Interviewer: The target is a bacterial YgiT-type zinc finger protein: MSREEWLKKSEQILTDVKEWRREHRKATFVEIEAEVHRRMVELEAQLVEDAVQESESRAWGKGSEPRAPECPNCHEPLQPRGEKTRSLQGNGGQTIKIKRTHGTCPKCGQSFFPSG

The starting minibinder is: SPRIRRIKELLKRPENIIMAQLRKWNAIVEAGGVSEEEGDRIEDNALDAAMAKAKKEHPEIFSEMERLLQ

Here is the predicted structure of the unmutated complex.
Amino acid sequence: MSREEWLKKSEQILTDVKEWRREHRKATFVEIEAEVHRRMVELEAQLVEDAVQESESRAWGKGSEPRAPECPNCHEPLQPRGEKTRSLQGNGGQTIKIKRTHGTCPKCGQSFFPSG
Amino acid sequence: SPRIRRIKELLKRPENIIMAQLRKWNAIVEAGGVSEEEGDRIEDNALDAAMAKAKKEHPEIFSEMERLLQ
């Protein structure tokens, strides 16, 4: 997700909160906080997922740069073997899921994640 | 860990900006002496101010997240 797209989505959240408030004028401040929190947590998770996926693509040479991941020991090109999902905990208890591709060295057989 | 702590800080940043403005609005309304229409207007201004600050900070948050995940 681009920074411009993120900004548009952030503006939409505030517009939606304003519209929600028109329908919930009797809401307590705690309820207002909860609604804002819910919307922000979803957007923050999307930001993190997109940033992580962009970094994974760069590590495997997708996009504008050539792929060049190598075994740190053998200096042989890694062979992509699949995706593994890693979970991060958000501040609202939300699980942020990240797909990572691991590579196997054809010489020593060890597996690595080029993005770290 | 420092990396995980920083990721958590970045995830809280946009929400903290919005909540700071909403707390100012709530304090005014709770103090009383403001009509319902005036309170609604102050709330709209607080949300607009939060958006202006978030627009300034969002590109930096995005760039910092990318660095942490390399």
């Amino acid at each position: 997700m681009s920074r411009e797209e993120w900004l548009k989505k952030s503006e939409q959240i505030l517009t939606d909160v304003k519209e929600w408030r028109r329908e919930h004028r009797k809401a307590t401040f705690v309820e207002i906080e909860a609604e804002v929190h819910r919307r922000m947590v979803e957007l923050e998770a999307q930001l993190v997922e997109d940033a992580v996926q962009e970094s994974e693509s760069r590590a495997w040479g997708k996009g504008s740069e050539p792929r060049a991941p190598e075994c740190p020991n053998c200096h042989e090109p890694l062979q992509p073997r699949g995706e593994k999902t890693r979970s991060l905990q958000g501040n609202g208890g939300q699980t942020i899921k990240i797909k990572r591709t691991h590579g196997t060295c054809p010489k020593c057989g060890q597996s690595f994640f080029p993005s770290g | 860990s420092p990396r995980i702590r920083r990721i958590k800080e970045l995830l809280k940043r946009p929400e903290n900006i919005i909540m700071a403005q909403l707390r100012k609005w709530n304090a005014i309304v709770e103090a009383g002496g403001v009509s319902e229409e005036e309170g609604d207007r102050i709330e709209d201004n607080a949300l607009d101010a939060a958006m202006a600050k978030a627009k300034k900070e969002h590109p930096e948050i995005f760039s910092e997240m990318e660095r942490l995940l390399q």

Designer: The structures and binding effects described here, however plausible, are computed predictions rather than measurements.

Interviewer: The first mutant is L11D/D44S/F62N, with changes in binder helices 1, 2 and 3, respectively. Does it give the target a stronger partner than the start?

Designer: The start has no reliable placement on the target, so the old contacts are unknown. The prediction is a weaker partner, also unplaced. Losing two hydrophobic side chains may hurt, but no single change can be blamed.

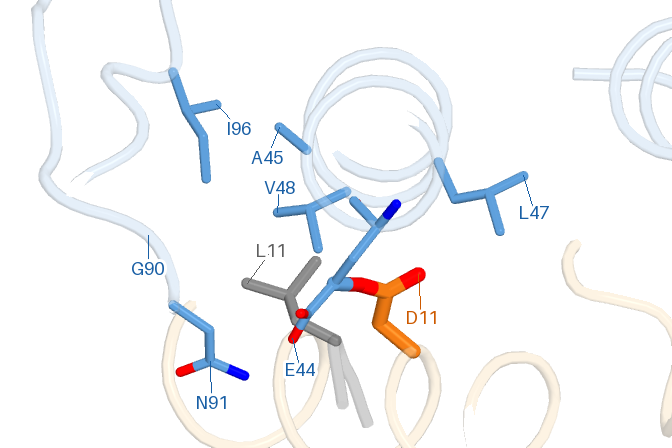
L11D near target E44, L47 and V48, with the old side chain gray, the new one orange and target residues blue. Here and below, any dashes link polar atoms that lie close in one sampled model; the text follows the consensus of the predictions, so the two can differ.

Interviewer: In the model, does R13H/L22E/D44P, in helices 1 and 2, tighten or loosen the complex?

Designer: It loosens the modelled complex, and the placement stays uncertain. Proline may disrupt helix 2, and glutamate may poorly replace an oily leucine.

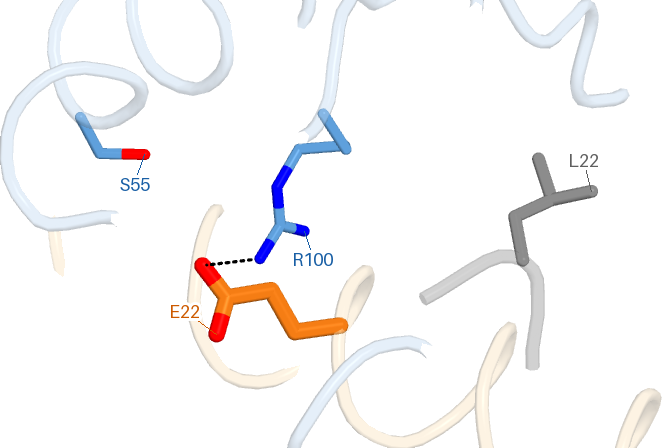
L22E near target S55 and R100, with the old binder laid onto the new pose.

Interviewer: What happens to binding with N26Q, in helix 1?

Designer: It likely stays put. There are no dependable contacts to interpret, though lengthening an amide side chain by one carbon is a mild change.

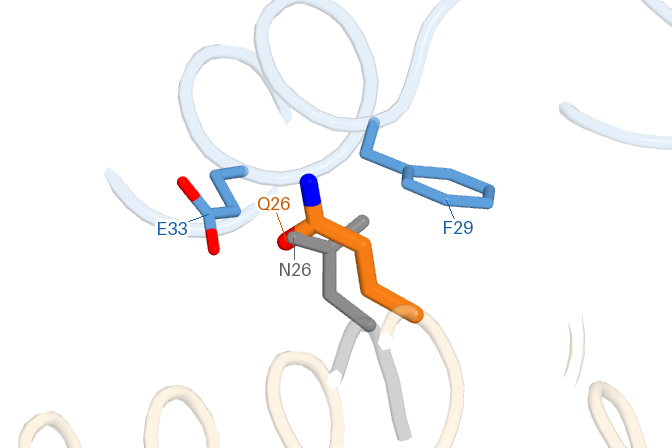
N26Q near target F29 and E33.

Interviewer: Give a verdict on L11E, in helix 1: tighter, looser or the same?

Designer: Looser, by prediction, again without a settled pose. Both mutants with an acid here fare worse, suggesting that position 11 prefers a hydrophobic residue.

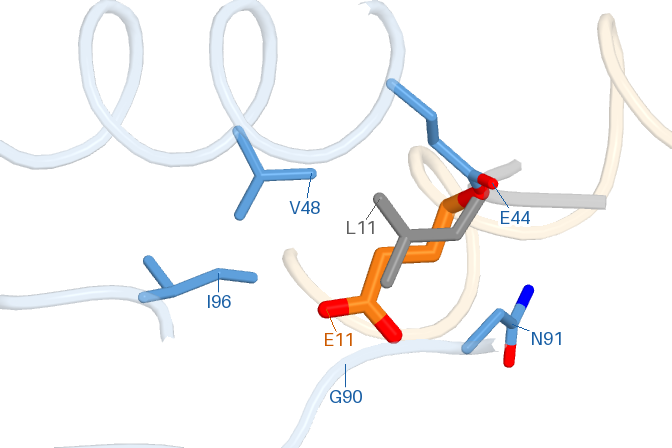
L11E near target E44, V48 and N91.

Interviewer: Does M19I, also in helix 1, weaken binding?

Designer: No, predicted binding looks unaffected. The contacts remain unclear, but one hydrophobic residue may simply stand in for another.

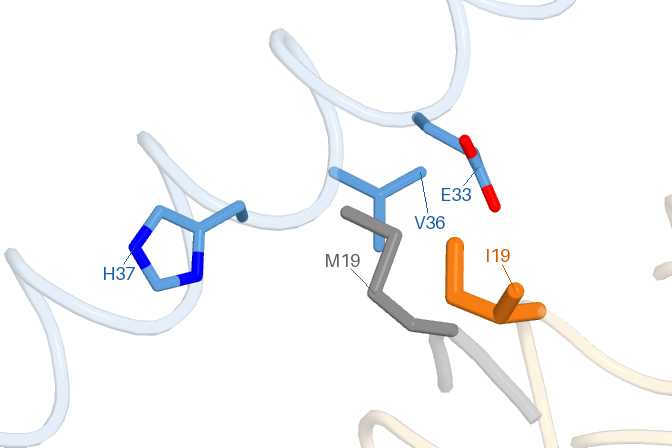
M19I near target E33, V36 and H37.

Interviewer: Does I18E, on the same helix, make a stronger partner?

Designer: No, a weaker one is predicted. No trustworthy pose explains why, though a charge replacing isoleucine could disturb the binder's own packing.

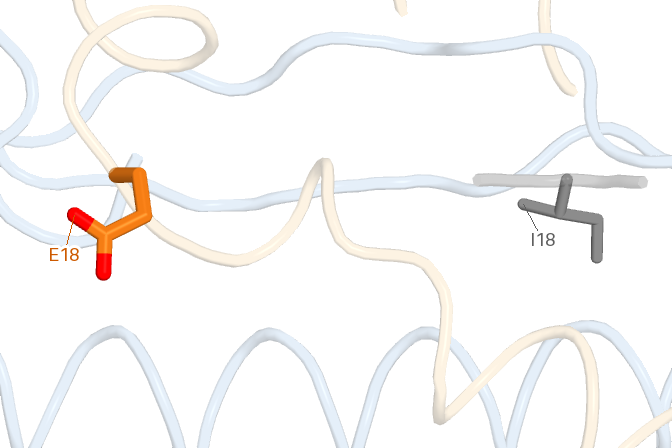
I18E, with the old binder laid onto the new pose and no target residue close enough to draw.

Interviewer: Does E15D/W25I/N26Y, all in helix 1, tighten or loosen the complex?

Designer: It loosens the modelled complex, whose geometry remains unresolved. The shorter acid, the lost tryptophan ring or the bulky tyrosine could each contribute.

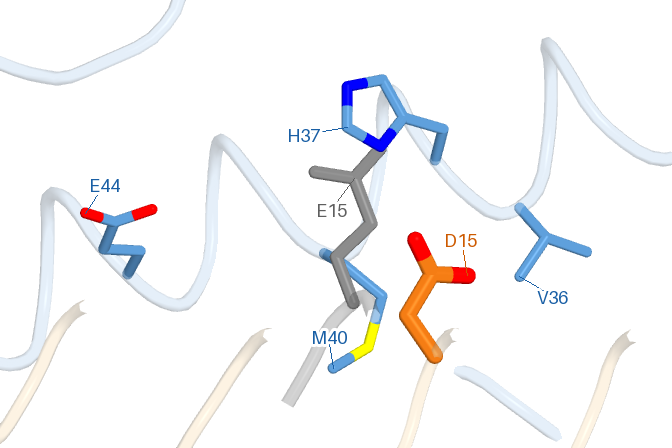
E15D near target H37 and M40.

Interviewer: What happens to binding with K55M, in helix 2?

Designer: It is expected to stay put. The pose is still uncertain, but the lysine's charge seems dispensable in this background.

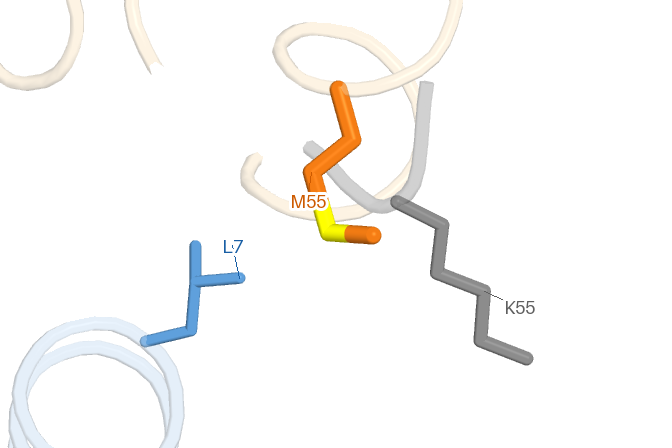
K55M near target L7, with the old binder laid onto the new pose.

Interviewer: What is the verdict on D40Q/D44W/K55I, all in helix 2?

Designer: About the same predicted binding, so the start remains the best design so far. This mutant does have a defined pose: Q40 hydrogen-bonds to target R25, W44 lies against target K18 and R22, and I55 meets target L7. Removing two acids near those basic residues may offset the packing.

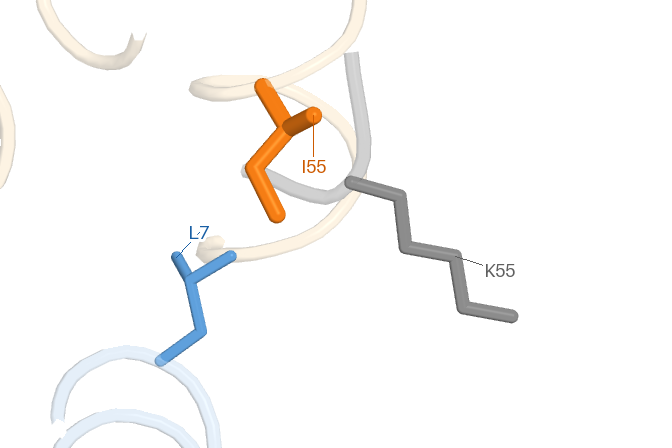
K55I near target L7, with the old binder laid onto the new pose.

Interviewer: Does D48L, in helix 2, weaken binding?

Designer: No, computed binding looks unaffected. The leucine finds no lasting contact with the target, which may be why it adds nothing.

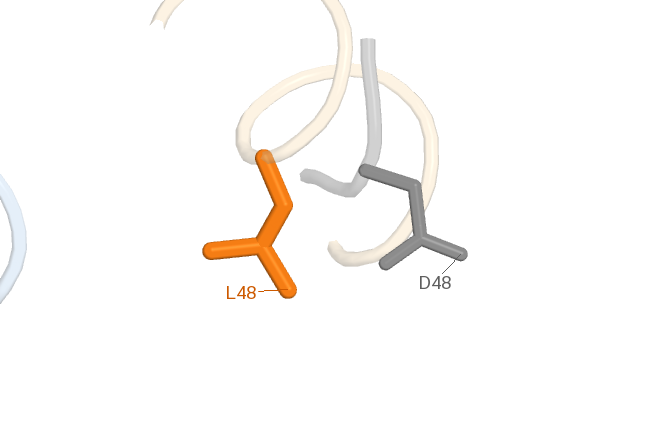
D48L, with the old binder laid onto the new pose and no target residue within drawing range.

Interviewer: Does I7M/S63D, in helices 1 and 3, give the target a stronger partner than the start?

Designer: Yes, a far stronger one is predicted, and it becomes the best design so far. M7 nestles against target V48 and A51, while D63 forms a salt bridge with target R3. Flexible methionine may fit that small hydrophobic patch while the acid secures another helix, but their contributions cannot be separated.

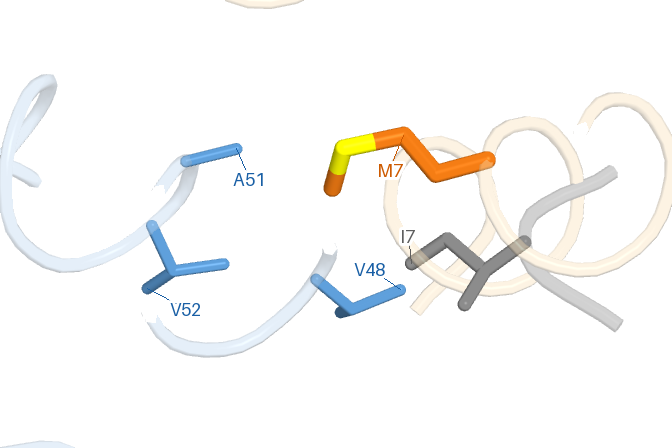
I7M near target V48, A51 and V52.

Interviewer: On that design, E43F replaces a helix 2 glutamate that rests against target R21 and forms a salt bridge with it. Does the complex tighten or loosen?

Designer: It tightens in the model, and the change is kept. F43 contacts target V17, R21 and I32, so covering nonpolar surface seems worth more here than pairing charges. Elsewhere, binder P14 gains contact with target W6, binder W25 with target R21, and binder E36 pairs with target R25. Binder R23 loses its salt bridge to target E33.

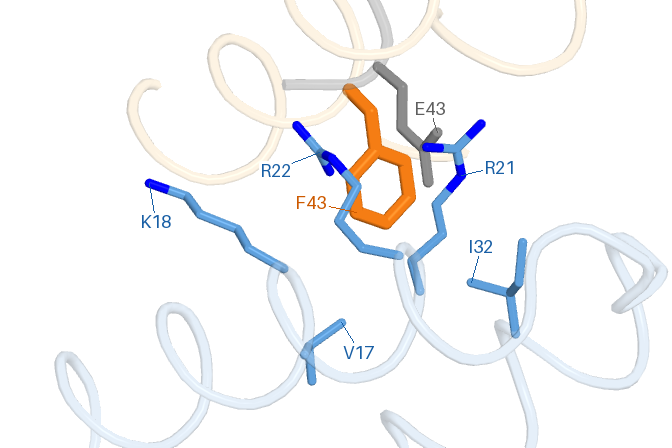
E43F near target V17, R21 and I32.

Interviewer: Next is E36F/D40N/F62L. In helix 2, E36 forms a salt bridge with target R25, and D40 with target R21, R22 and R25. In helix 3, F62 touches target S2, R3 and W6. What happens to binding?

Designer: It likely stays put, and the changes are not kept. F36 lies against target R21 and R25, N40 against target R22, and L62 retains target R3 and W6. New packing, including binder L47 against target L14, may compensate for the lost salt bridges.

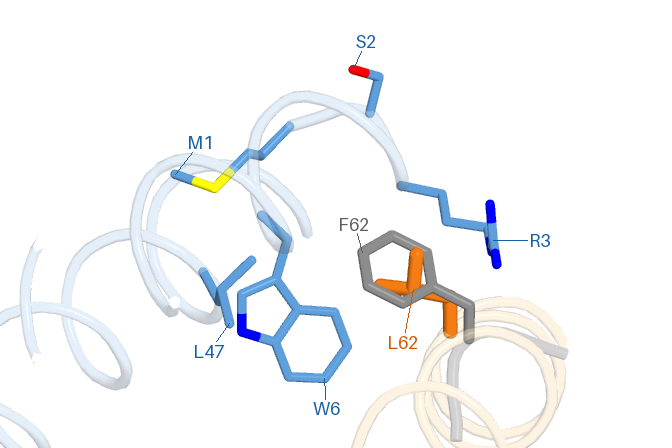
F62L near target S2, R3 and W6.

Interviewer: L11K/E15F/W25E alters helix 1. L11 touches target E44 and L47, E15 hydrogen-bonds to target H37 and touches its M40, and W25 covers target R21, F29 and I32. Tighter, looser or the same?

Designer: Far looser than the best design so far, by prediction. F15 spreads over target E33, V36, H37 and M40, but K11 and E25 hold no steady contact, and binder K8 loses target Q89, G90 and N91. Replacing two hydrophobic anchors with charges is the likely cause, consistent with the earlier position 11 mutants, though no change is isolated here.

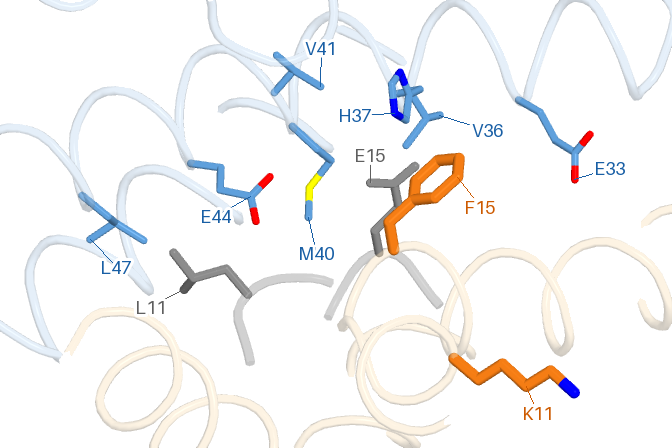
E15F and L11K near target H37, M40, E44 and L47.

Interviewer: M19K replaces a helix 1 methionine lying against target E33, V36 and H37. Does it weaken binding?

Designer: No, predicted binding looks unaffected, and methionine stays. K19 only grazes target E33, and binder W25 loses target F29. Together with M19I, this suggests a tolerant position.

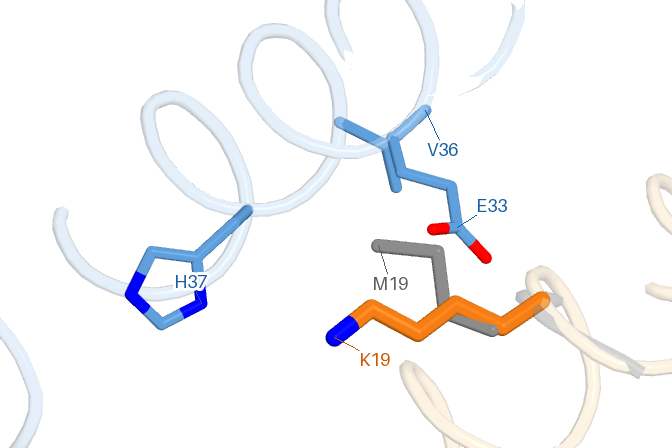
M19K near target E33, V36 and H37.

Interviewer: P14L/Q21H/N26Q also lies in helix 1. P14 touches target W6, Q21 has no persistent target contact, and N26 touches target F29. Is this a stronger partner than the best design so far?

Designer: Yes, a stronger one in the model, and the changes are kept. Binder L14 meets target M40, H21 still makes no steady contact, and Q26 stays against target F29. Binder R3 gains hydrogen bonds to target S55 and the backbone of target A51, while binder K8 loses its earlier contacts along target Q89 to N91. Leucine may improve both the helix and its packing, and N26Q alone is neutral in the starting design, but that does not establish P14L as the cause.

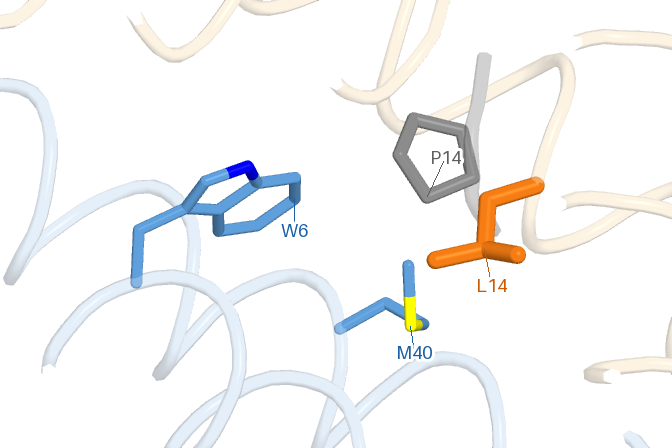
P14L near target W6 and M40.

Interviewer: Which design is best overall?

Designer: The one carrying I7M/P14L/Q21H/N26Q/E43F/S63D, predicted to bind far better than the start, with a confidently modelled interface: SPRIRRMKELLKRLENIIMAHLRKWQAIVEAGGVSEEEGDRIFDNALDAAMAKAKKEHPEIFDEMERLLQ

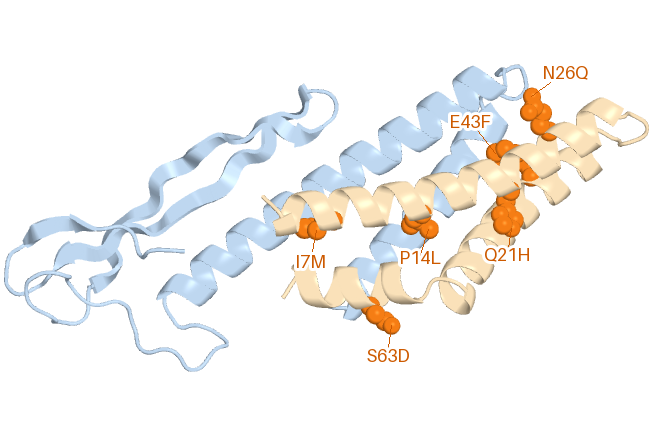
The whole final complex, with the target pale blue, the binder pale orange and side chains that differ from the start as orange spheres.

Interviewer: What does this target want from a binder?

Designer: The predictions favor hydrophobic side chains along the target's helices. On binder helix 1, that means methionine at 7 against target L47, V48 and A51, leucines at 11 and 14 against target M40, and tryptophan at 25 against target R21 and I32. On helix 2, it means phenylalanine at 43 against target V17, R21 and I32. Helix 3 gathers F62, M65 and L69 around target W6. Positions 11 and 43 have the clearest support, because single changes isolate them.

Polar contacts border this packing. Binder E15 hydrogen-bonds to target H37, and acids at 36, 40 and 44 face target R21, R22 and R25, although those acids appear replaceable when packing is added. Target R3 pairs with binder E66 in the final model, so the D63 salt bridge may not be essential.

Positions 19, 48 and 55 tolerate the substitutions tried. The predictions favor avoiding charge at 11 and an acid at 18 and, less certainly because they come in combined mutants, acids at 22 or 25 and proline at 44.